The surface this nanobody covers is a patch of loops and a bit of helix on its target, a thioredoxin family protein from Microbulbifer. Nothing here is measured: every structure and every outcome is a computed prediction.

Target sequence: MSSSDYWEPYSAERLETARSEGRAVLANMTAAWCITCLMNEKAVLSSTEVSDALERLNVVALKGDWTNQDPRISELLAKYGRTSVPLYLLYPADGGDAKILPQILSQDDLLQELENAVDSPLSTGVTQ

Starting nanobody: EVQLVESGGGLVQAGGSLRLSCVASGITLGDHQLAWYRQPPGNERDWVATILGDITVYADSVKGRFTVSRDNAKNTLYLQMNSLEPEDTATYYCWDRDNDIWGQGTLVTVSS

Co-folded model of the target and the binder:
């Protein structure tokens, strides 16, 4: 992709493909009526710092639109014990289990989580 | 029994206005997140507007024409619909997100 919006549509297939390529995945389950989601988007996810980090770290960003309660998104929510949005999942590059991020996002915390998701403890040993 | 009951639908000419009401019984709406959805004939249900406290959010197709509001003393959610267009024809539903409860709907028909 040459520019602009970094979000790709969520699907189980796209998630599986990104993970098989060894890429970390930031999954954002959201809805247009979700006030918390809109606040996180404005304060954190739309920032240039986050978009730069996603590009630099080669993280795949997937957005699931639950505005009309798409059952494919409902299925993912249920898998993580959620009945509604937001749900932010960070899939590490090493193929490990997804980490559920807080419903209220912090830019600094998210940037650190993105770094952690692509770093291998064995490959980086001592990182400060 | 817990219910949401919509009313105020009807037939109106394009350019006209309607005010929909959604009255709750068996629950207190309070500061719940409340929404209006609509289902056009033969189509899927689409989100219209949401209110949480003093915050309101609207679908792009209705911005500037529709206003959601509530009156907690009357336990009622409102949708003021202005400058109605034939594509606004639908059954309108209210939704209490906090309890995941839907009303039965009220039909709005906008003639050209």
């Amino acid at each position: 992709m040459s520019s602009s919006d970094y979000w790709e549509p969520y699907s189980a297939e796209r998630l599986e493909t990104a993970r098989s390529e060894g890429r970390a995945v930031l999954a954002n389950m959201t809805a247009a009526w979700c006030i918390t989601c809109l606040m996180n988007e404005k304060a954190v996810l739309s920032s240039t710092e986050v978009s730069d980090a996603l590009e630099r770290l080669n993280v795949v960003a997937l957005k699931g639109d639950w505005t009309n309660q798409d059952p494919r998104i409902s299925e993912l929510l249920a898998k993580y014990g959620r009945t509604s949005v937001p749900l932010y999942l960070l899939y590490p590059a090493d193929g490990g289990d997804a980490k559920i991020l807080p419903q209220i996002l912090s830019q600094d915390d998210l940037l650190q989580e993105l770094e952690n998701a692509v770093d291998s403890p064995l490959s980086t040993g001592v990182t400060q | 029994e817990v219910q949401l009951v919509e009313s105020g639908g009807g037939l109106v000419q394009a350019g006209g206005s309607l005010r929909l009401s959604c009255v709750a019984s068996g629950i207190t709406l309070g500061d719940h997140q409340l929404a209006w959805y609509r289902q056009p004939p033969g189509n899927e249900r689409d989100w219209v507007a949401t209110i949480l406290g003093d915050i309101t959010v609207y679908a792009d197709s209705v911005k500037g024409r529709f206003t959601v509001s509530r009156d907690n003393a009357k336990n009622t959610l409102y949708l003021q619909m202005n400058s109605l267009e034939p594509e606004d024809t639908a059954t309108y539903y209210c939704w209490d997100r906090d309890n995941d409860i839907w009303g039965q709907g009220t039909l709005v028909t906008v003639s050209s």

Numbering runs sequentially along each chain, not by an antibody scheme. At the start, the binder's W47, T50, W95 and R97 surround the target's W33, to which its Q33 and Y37 make hydrogen bonds. The binder's L52 and I55 rest against the target's I35. Each step makes replacements in the best design so far and is judged against it.

Q: Suppose Q33V in CDR1 and T50I in CDR2 are present. Does the nanobody become a poorer binder?

A: Yes, a far poorer one by prediction, with no reliable placement on the target. Valine cannot make the side-chain hydrogen bond from Q33 to the backbone of the target's W33, and isoleucine adds bulk beside that tryptophan. Either could be responsible.

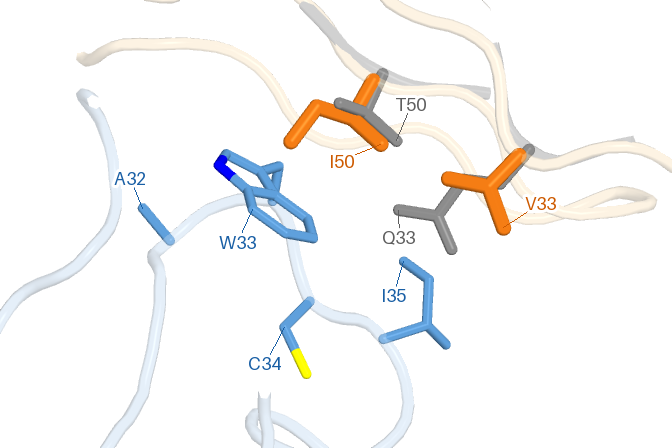
Q33V and T50I overlaid on the earlier pose near the target's W33 and I35, with old side chains gray, new ones orange and target residues blue. Dashes in these pictures mark polar contacts in a single prediction; some don't hold up in repeat predictions, and the text doesn't count them.

Q: Is the effect of V57A in CDR2 and R97L in CDR3 on affinity positive, negative, or null?

A: Strongly negative in the prediction, which finds no dependable complex. V57 only grazes the target, whereas R97 lies against the target's W33 and hydrogen-bonds to its S84 and V85 backbone. Leucine's side chain cannot form those bonds, which may contribute.

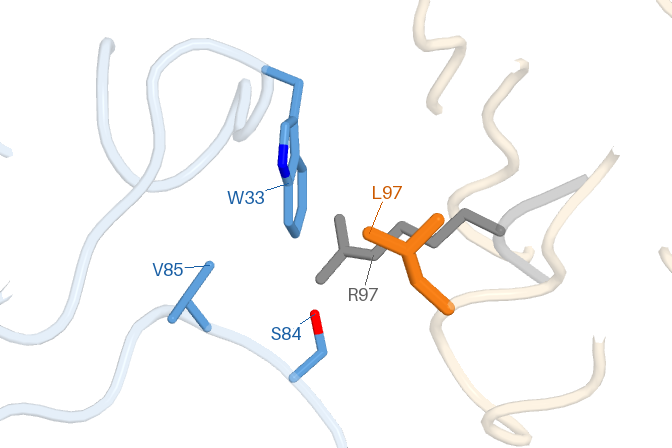
R97L beside the target's W33, S84 and V85.

Q: How do Q33L and R97A alter the interaction with the target?

A: The modelled interaction is greatly diminished, and the binding position becomes uncertain. Both replacements remove hydrogen-bonding side chains from around the target's W33, though their shares cannot be separated.

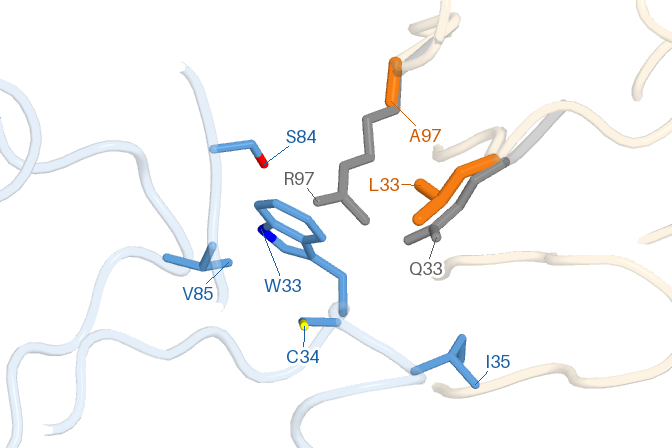
Q33L and R97A overlaid on the earlier pose near the target's W33, S84 and V85.

Q: What is the effect of L52D in CDR2 and R97S on binding?

A: Positive, and by a wide predicted margin. Surprisingly, both positions lose contact: D52 only brushes the target's I35, and S97 its S84. Elsewhere, the binder's Q33 trades its hydrogen bond for packing against the target's W33, while the binder's Y37 gains contact with the target's N68 and a hydrogen bond to its Q69. The nanobody may be settling into a better fit. Both replacements carry forward.

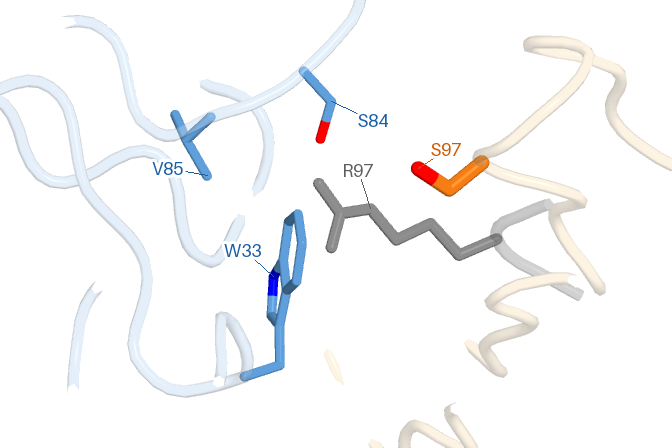
R97S beside the target's W33, S84 and V85.

Q: Suppose T50D and S97Y are present. Is the result a poorer binder?

A: Yes, predicted to be much poorer, without a trustworthy bound structure. Aspartate brings a charge to where T50 meets the target's W33 ring, and tyrosine puts a large ring where serine skims the target's S84. Either could disturb the fit.

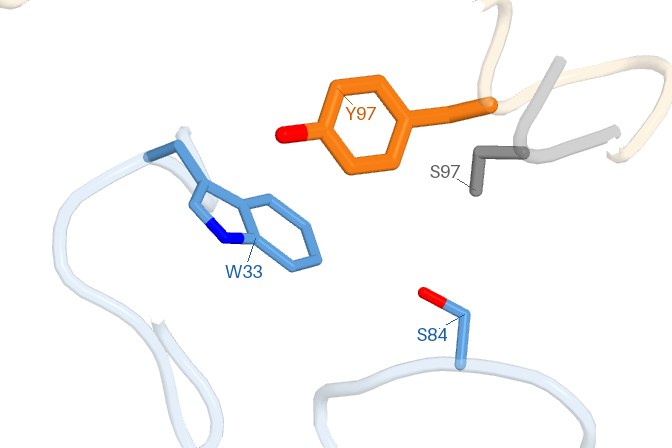
S97Y near the target's W33 and S84.

Q: Do D52E and I55F, both in CDR2, have a positive, negative, or null effect on affinity?

A: Negative, as computed. Both side chains grow but keep their relation to the target's I35, marginal at 52 and close at 55. The binder's Y37 loses its packing with the target's N68, so the extra bulk may shift the nanobody.

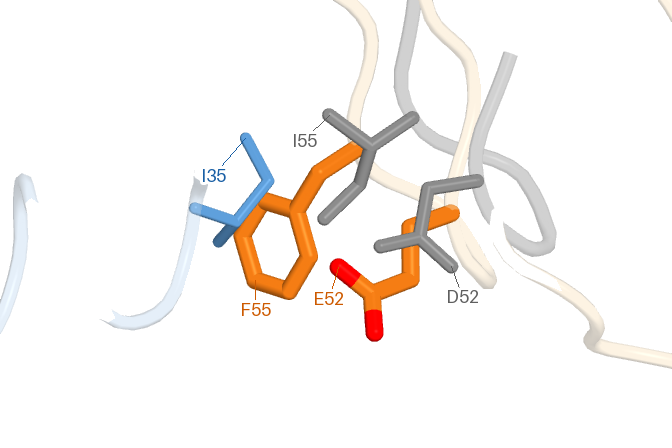
D52E and I55F beside the target's I35.

Q: How do H32G in CDR1 and D100G in CDR3 change the interaction?

A: It is predicted to be enhanced. Neither original residue has a lasting contact, and of the glycines only G100 grazes the target, at T83. Yet the binder's Q33 gains a hydrogen bond to the target's S84, and the backbone of its S97 gains one to the target's T83. Glycine's freedom may let the loops adjust. This becomes the best design so far.

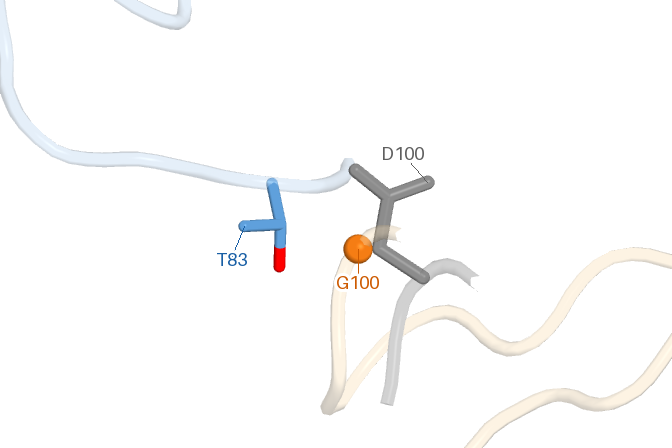
D100G near the target's T83.

Q: What do Q33L and S97R do to binding?

A: Neutral, by prediction. L33 still lies against the target's W33, and R97 now presses on its S84, perhaps offsetting the lost hydrogen bonds to the target's S84 and T83. In this combination, a long side chain fits at 97. The pair is not kept.

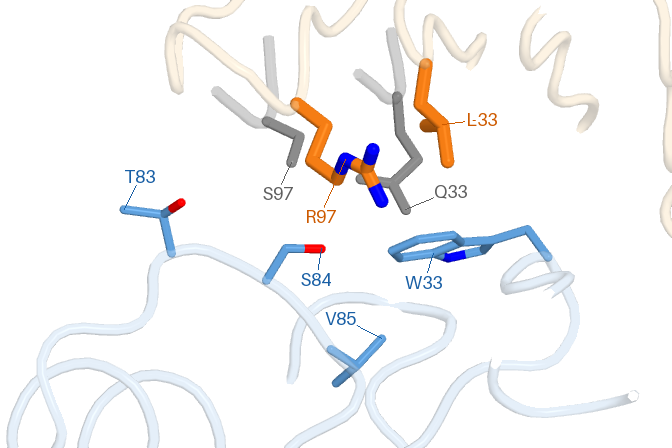
Q33L and S97R among the target's W33, T83, S84 and V85.

Q: Suppose Q33L comes with S97Y. Does that make a poorer binder?

A: Yes, a far poorer one in the model, which cannot place it convincingly. The same hydrogen bonds to the target's S84 and T83 are at stake, but this variant differs from the previous one only at 97, so tyrosine makes the difference. Its rigid ring probably cannot bend away as arginine can.

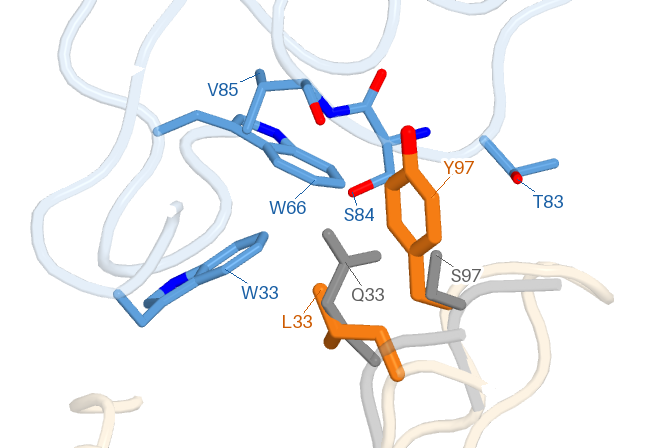
Q33L and S97Y overlaid on the earlier pose near the target's W33, T83 and S84.

Q: Is the effect of T50V and the CDR3 replacement N99D on affinity positive, negative, or null?

A: Positive, the prediction says. Valine keeps threonine's shape against the target's W33 but swaps a hydroxyl for a methyl, which plausibly suits the ring. D99 comes just within reach of the target's T83, and the binder's framework D46 gains a hydrogen bond to the target's N68. Credit belongs to the pair, which carries forward.

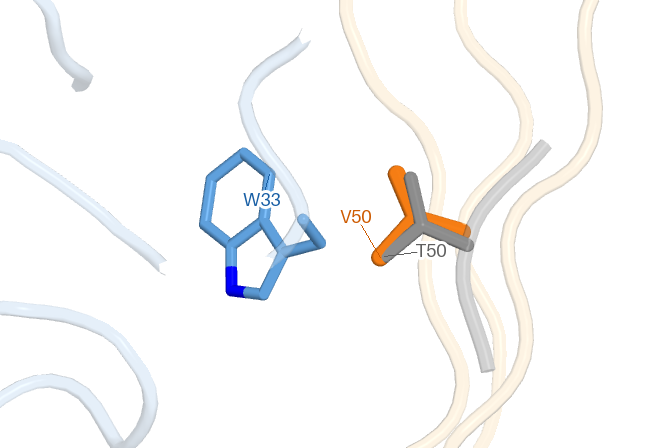
T50V beside the target's W33.

Q: How do V50L and V57I alter the interaction?

A: The computed interaction is diminished. Both still meet the target's W33, and 57 also its I35. However, the binder's D46 loses its bond to the target's N68, and its W95 leaves the target's S84. Larger side chains may prop the surfaces apart.

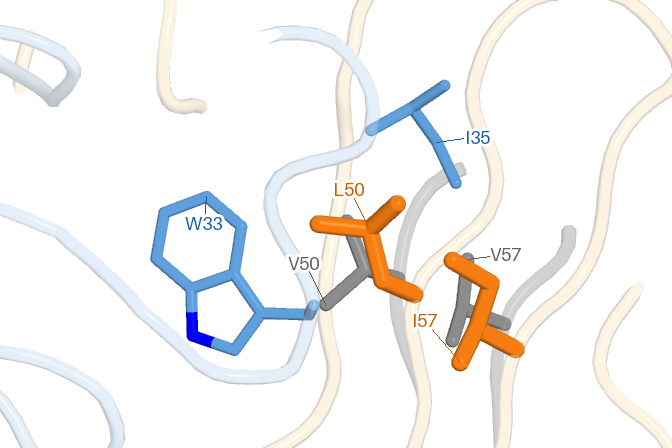
V50L and V57I against the target's W33 and I35.

Q: What is the effect of S97T and D98Q, both in CDR3?

A: Negative, and heavily so in the prediction. The backbone bond from 97 to the target's T83 survives, as does the faint contact from 98. Only the packing of the binder's W95 on the target's S84 disappears, which hardly explains so large a drop.

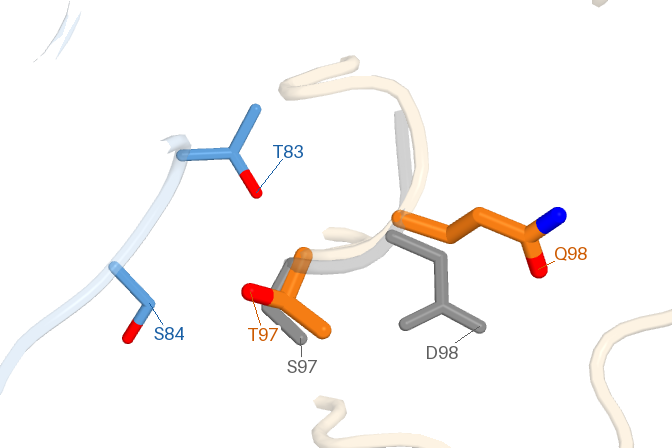
S97T and D98Q near the target's T83 and S84.

Q: Suppose S97L and D98E are present. Does the nanobody bind more poorly?

A: Yes, much more poorly by prediction, and no credible arrangement emerges. Glutamate keeps the charge at a position that scarcely reaches the target's T83. Suspicion therefore leans toward leucine, a branched, greasy replacement for the serine whose backbone bonds to that same target residue.

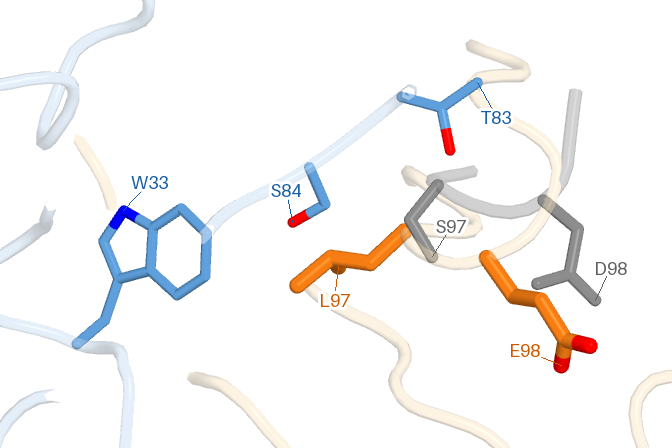
S97L and D98E near the target's W33, T83 and S84.

Q: Are I55V and D98R positive, negative, or null for affinity?

A: Null, as modelled. Valine still covers the target's I35, and R98 is as peripheral to the target's T83 as aspartate is. Tolerance of a reversed charge at 98 suggests that 97 drives the previous two losses. Neither replacement is kept.

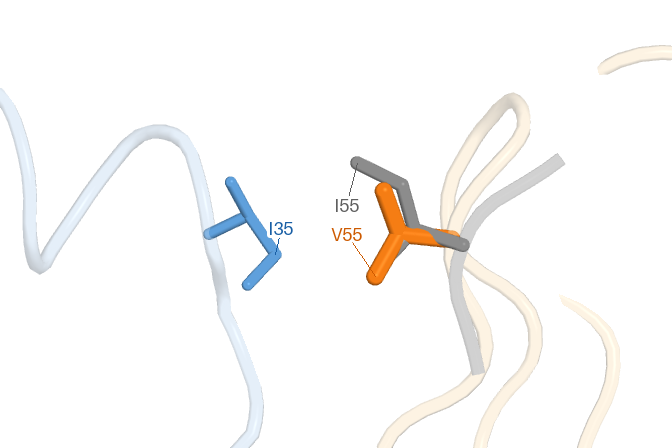
I55V beside the target's I35.

Q: How do V50T and S97A change the interaction?

A: It is greatly diminished in the prediction. Threonine still meets the target's W33 and alanine keeps the backbone bond to its T83, but the bond from the binder's D46 to the target's N68 goes. That bond first appears with V50 and vanishes whenever V50 is replaced, hinting that valine helps seat the framework. The contacts leave the size of the loss unexplained.

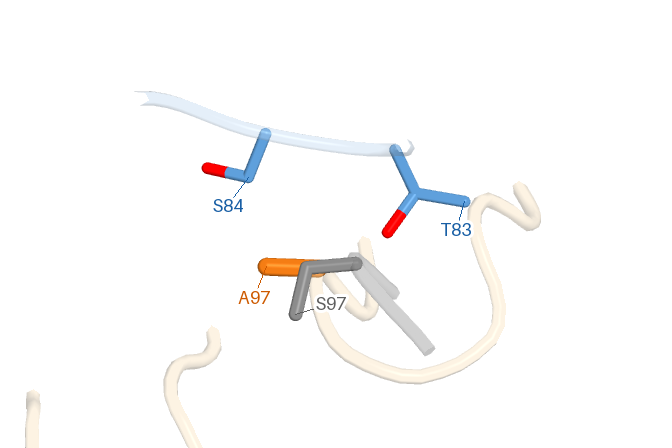
S97A near the target's T83 and S84.

Q: How do W95T and D99Q, both in CDR3, affect binding?

A: Negatively, with a large predicted loss. W95 spans the target's W33, W66, Q69 and S84, while threonine merely grazes its Q69, and Q99 drifts off its T83. Hydrogen bonds from the binder's Y37 to the target's W33 and from its S97 to the target's T83 also go. Removing the broad ring probably hollows out the interface.

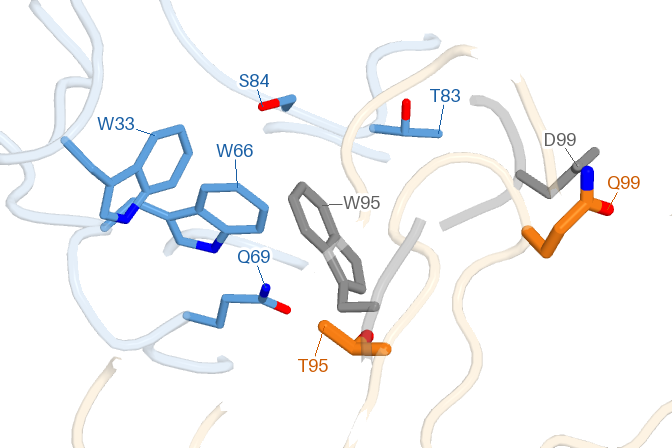
W95T and D99Q near the target's W33, W66, Q69, T83 and S84.

Q: Suppose W95Y and S97R are present. Is this a poorer binder?

A: Yes, far poorer as predicted, with its docking left in doubt. Arginine at 97 is tolerated in an earlier combination, so the likelier cause is tyrosine, whose single ring may not bridge the target's W33, W66, Q69 and S84 as tryptophan does.

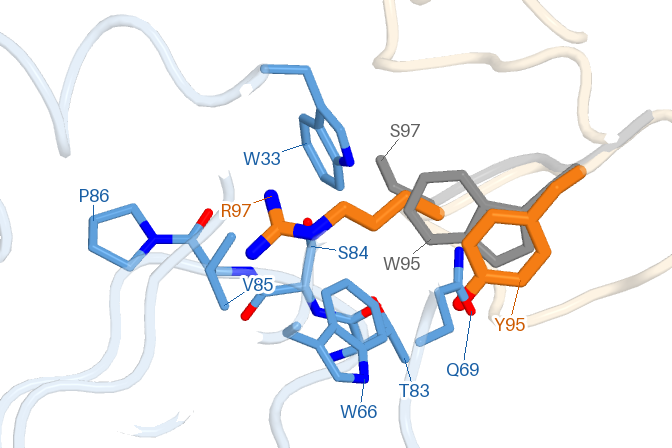
W95Y and S97R overlaid on the earlier pose near the target's W33, W66, Q69 and S84.

The best design overall carries H32G, T50V, L52D, R97S, N99D and D100G. It is predicted to bind far better than the start, through a confidently modelled interface.

Final nanobody: EVQLVESGGGLVQAGGSLRLSCVASGITLGDGQLAWYRQPPGNERDWVAVIDGDITVYADSVKGRFTVSRDNAKNTLYLQMNSLEPEDTATYYCWDSDDGIWGQGTLVTVSS

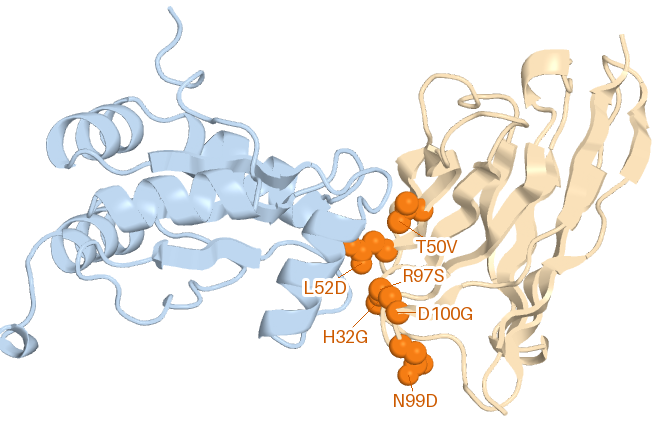
The final complex, with the target pale blue, the binder pale orange and side chains that differ from the start as orange spheres.

The predictions favor a binder that encloses the target's W33, with tryptophan at 95, compact valines at 50 and 57, and the framework's Y37 and W47. Isoleucine or valine at binder position 55 covers the target's I35. Hydrogen bonds secure the rim: the binder's Y37, D46 and W47 backbone reach the target's T67 to Q69 loop, while its Q33 and S97 backbone reach the target's S84 and T83.

Serine is the favored residue at binder position 97, with arginine tolerable in some combinations. Glycines at 32 and 100 and aspartates at 52 and 99 belong to improving pairs, though none is tested alone. The predictions argue against shrinking W95, adding bulk or charge at 50, enlarging the CDR2 side chains around the target's I35, and placing tyrosine, leucine, threonine or alanine at 97.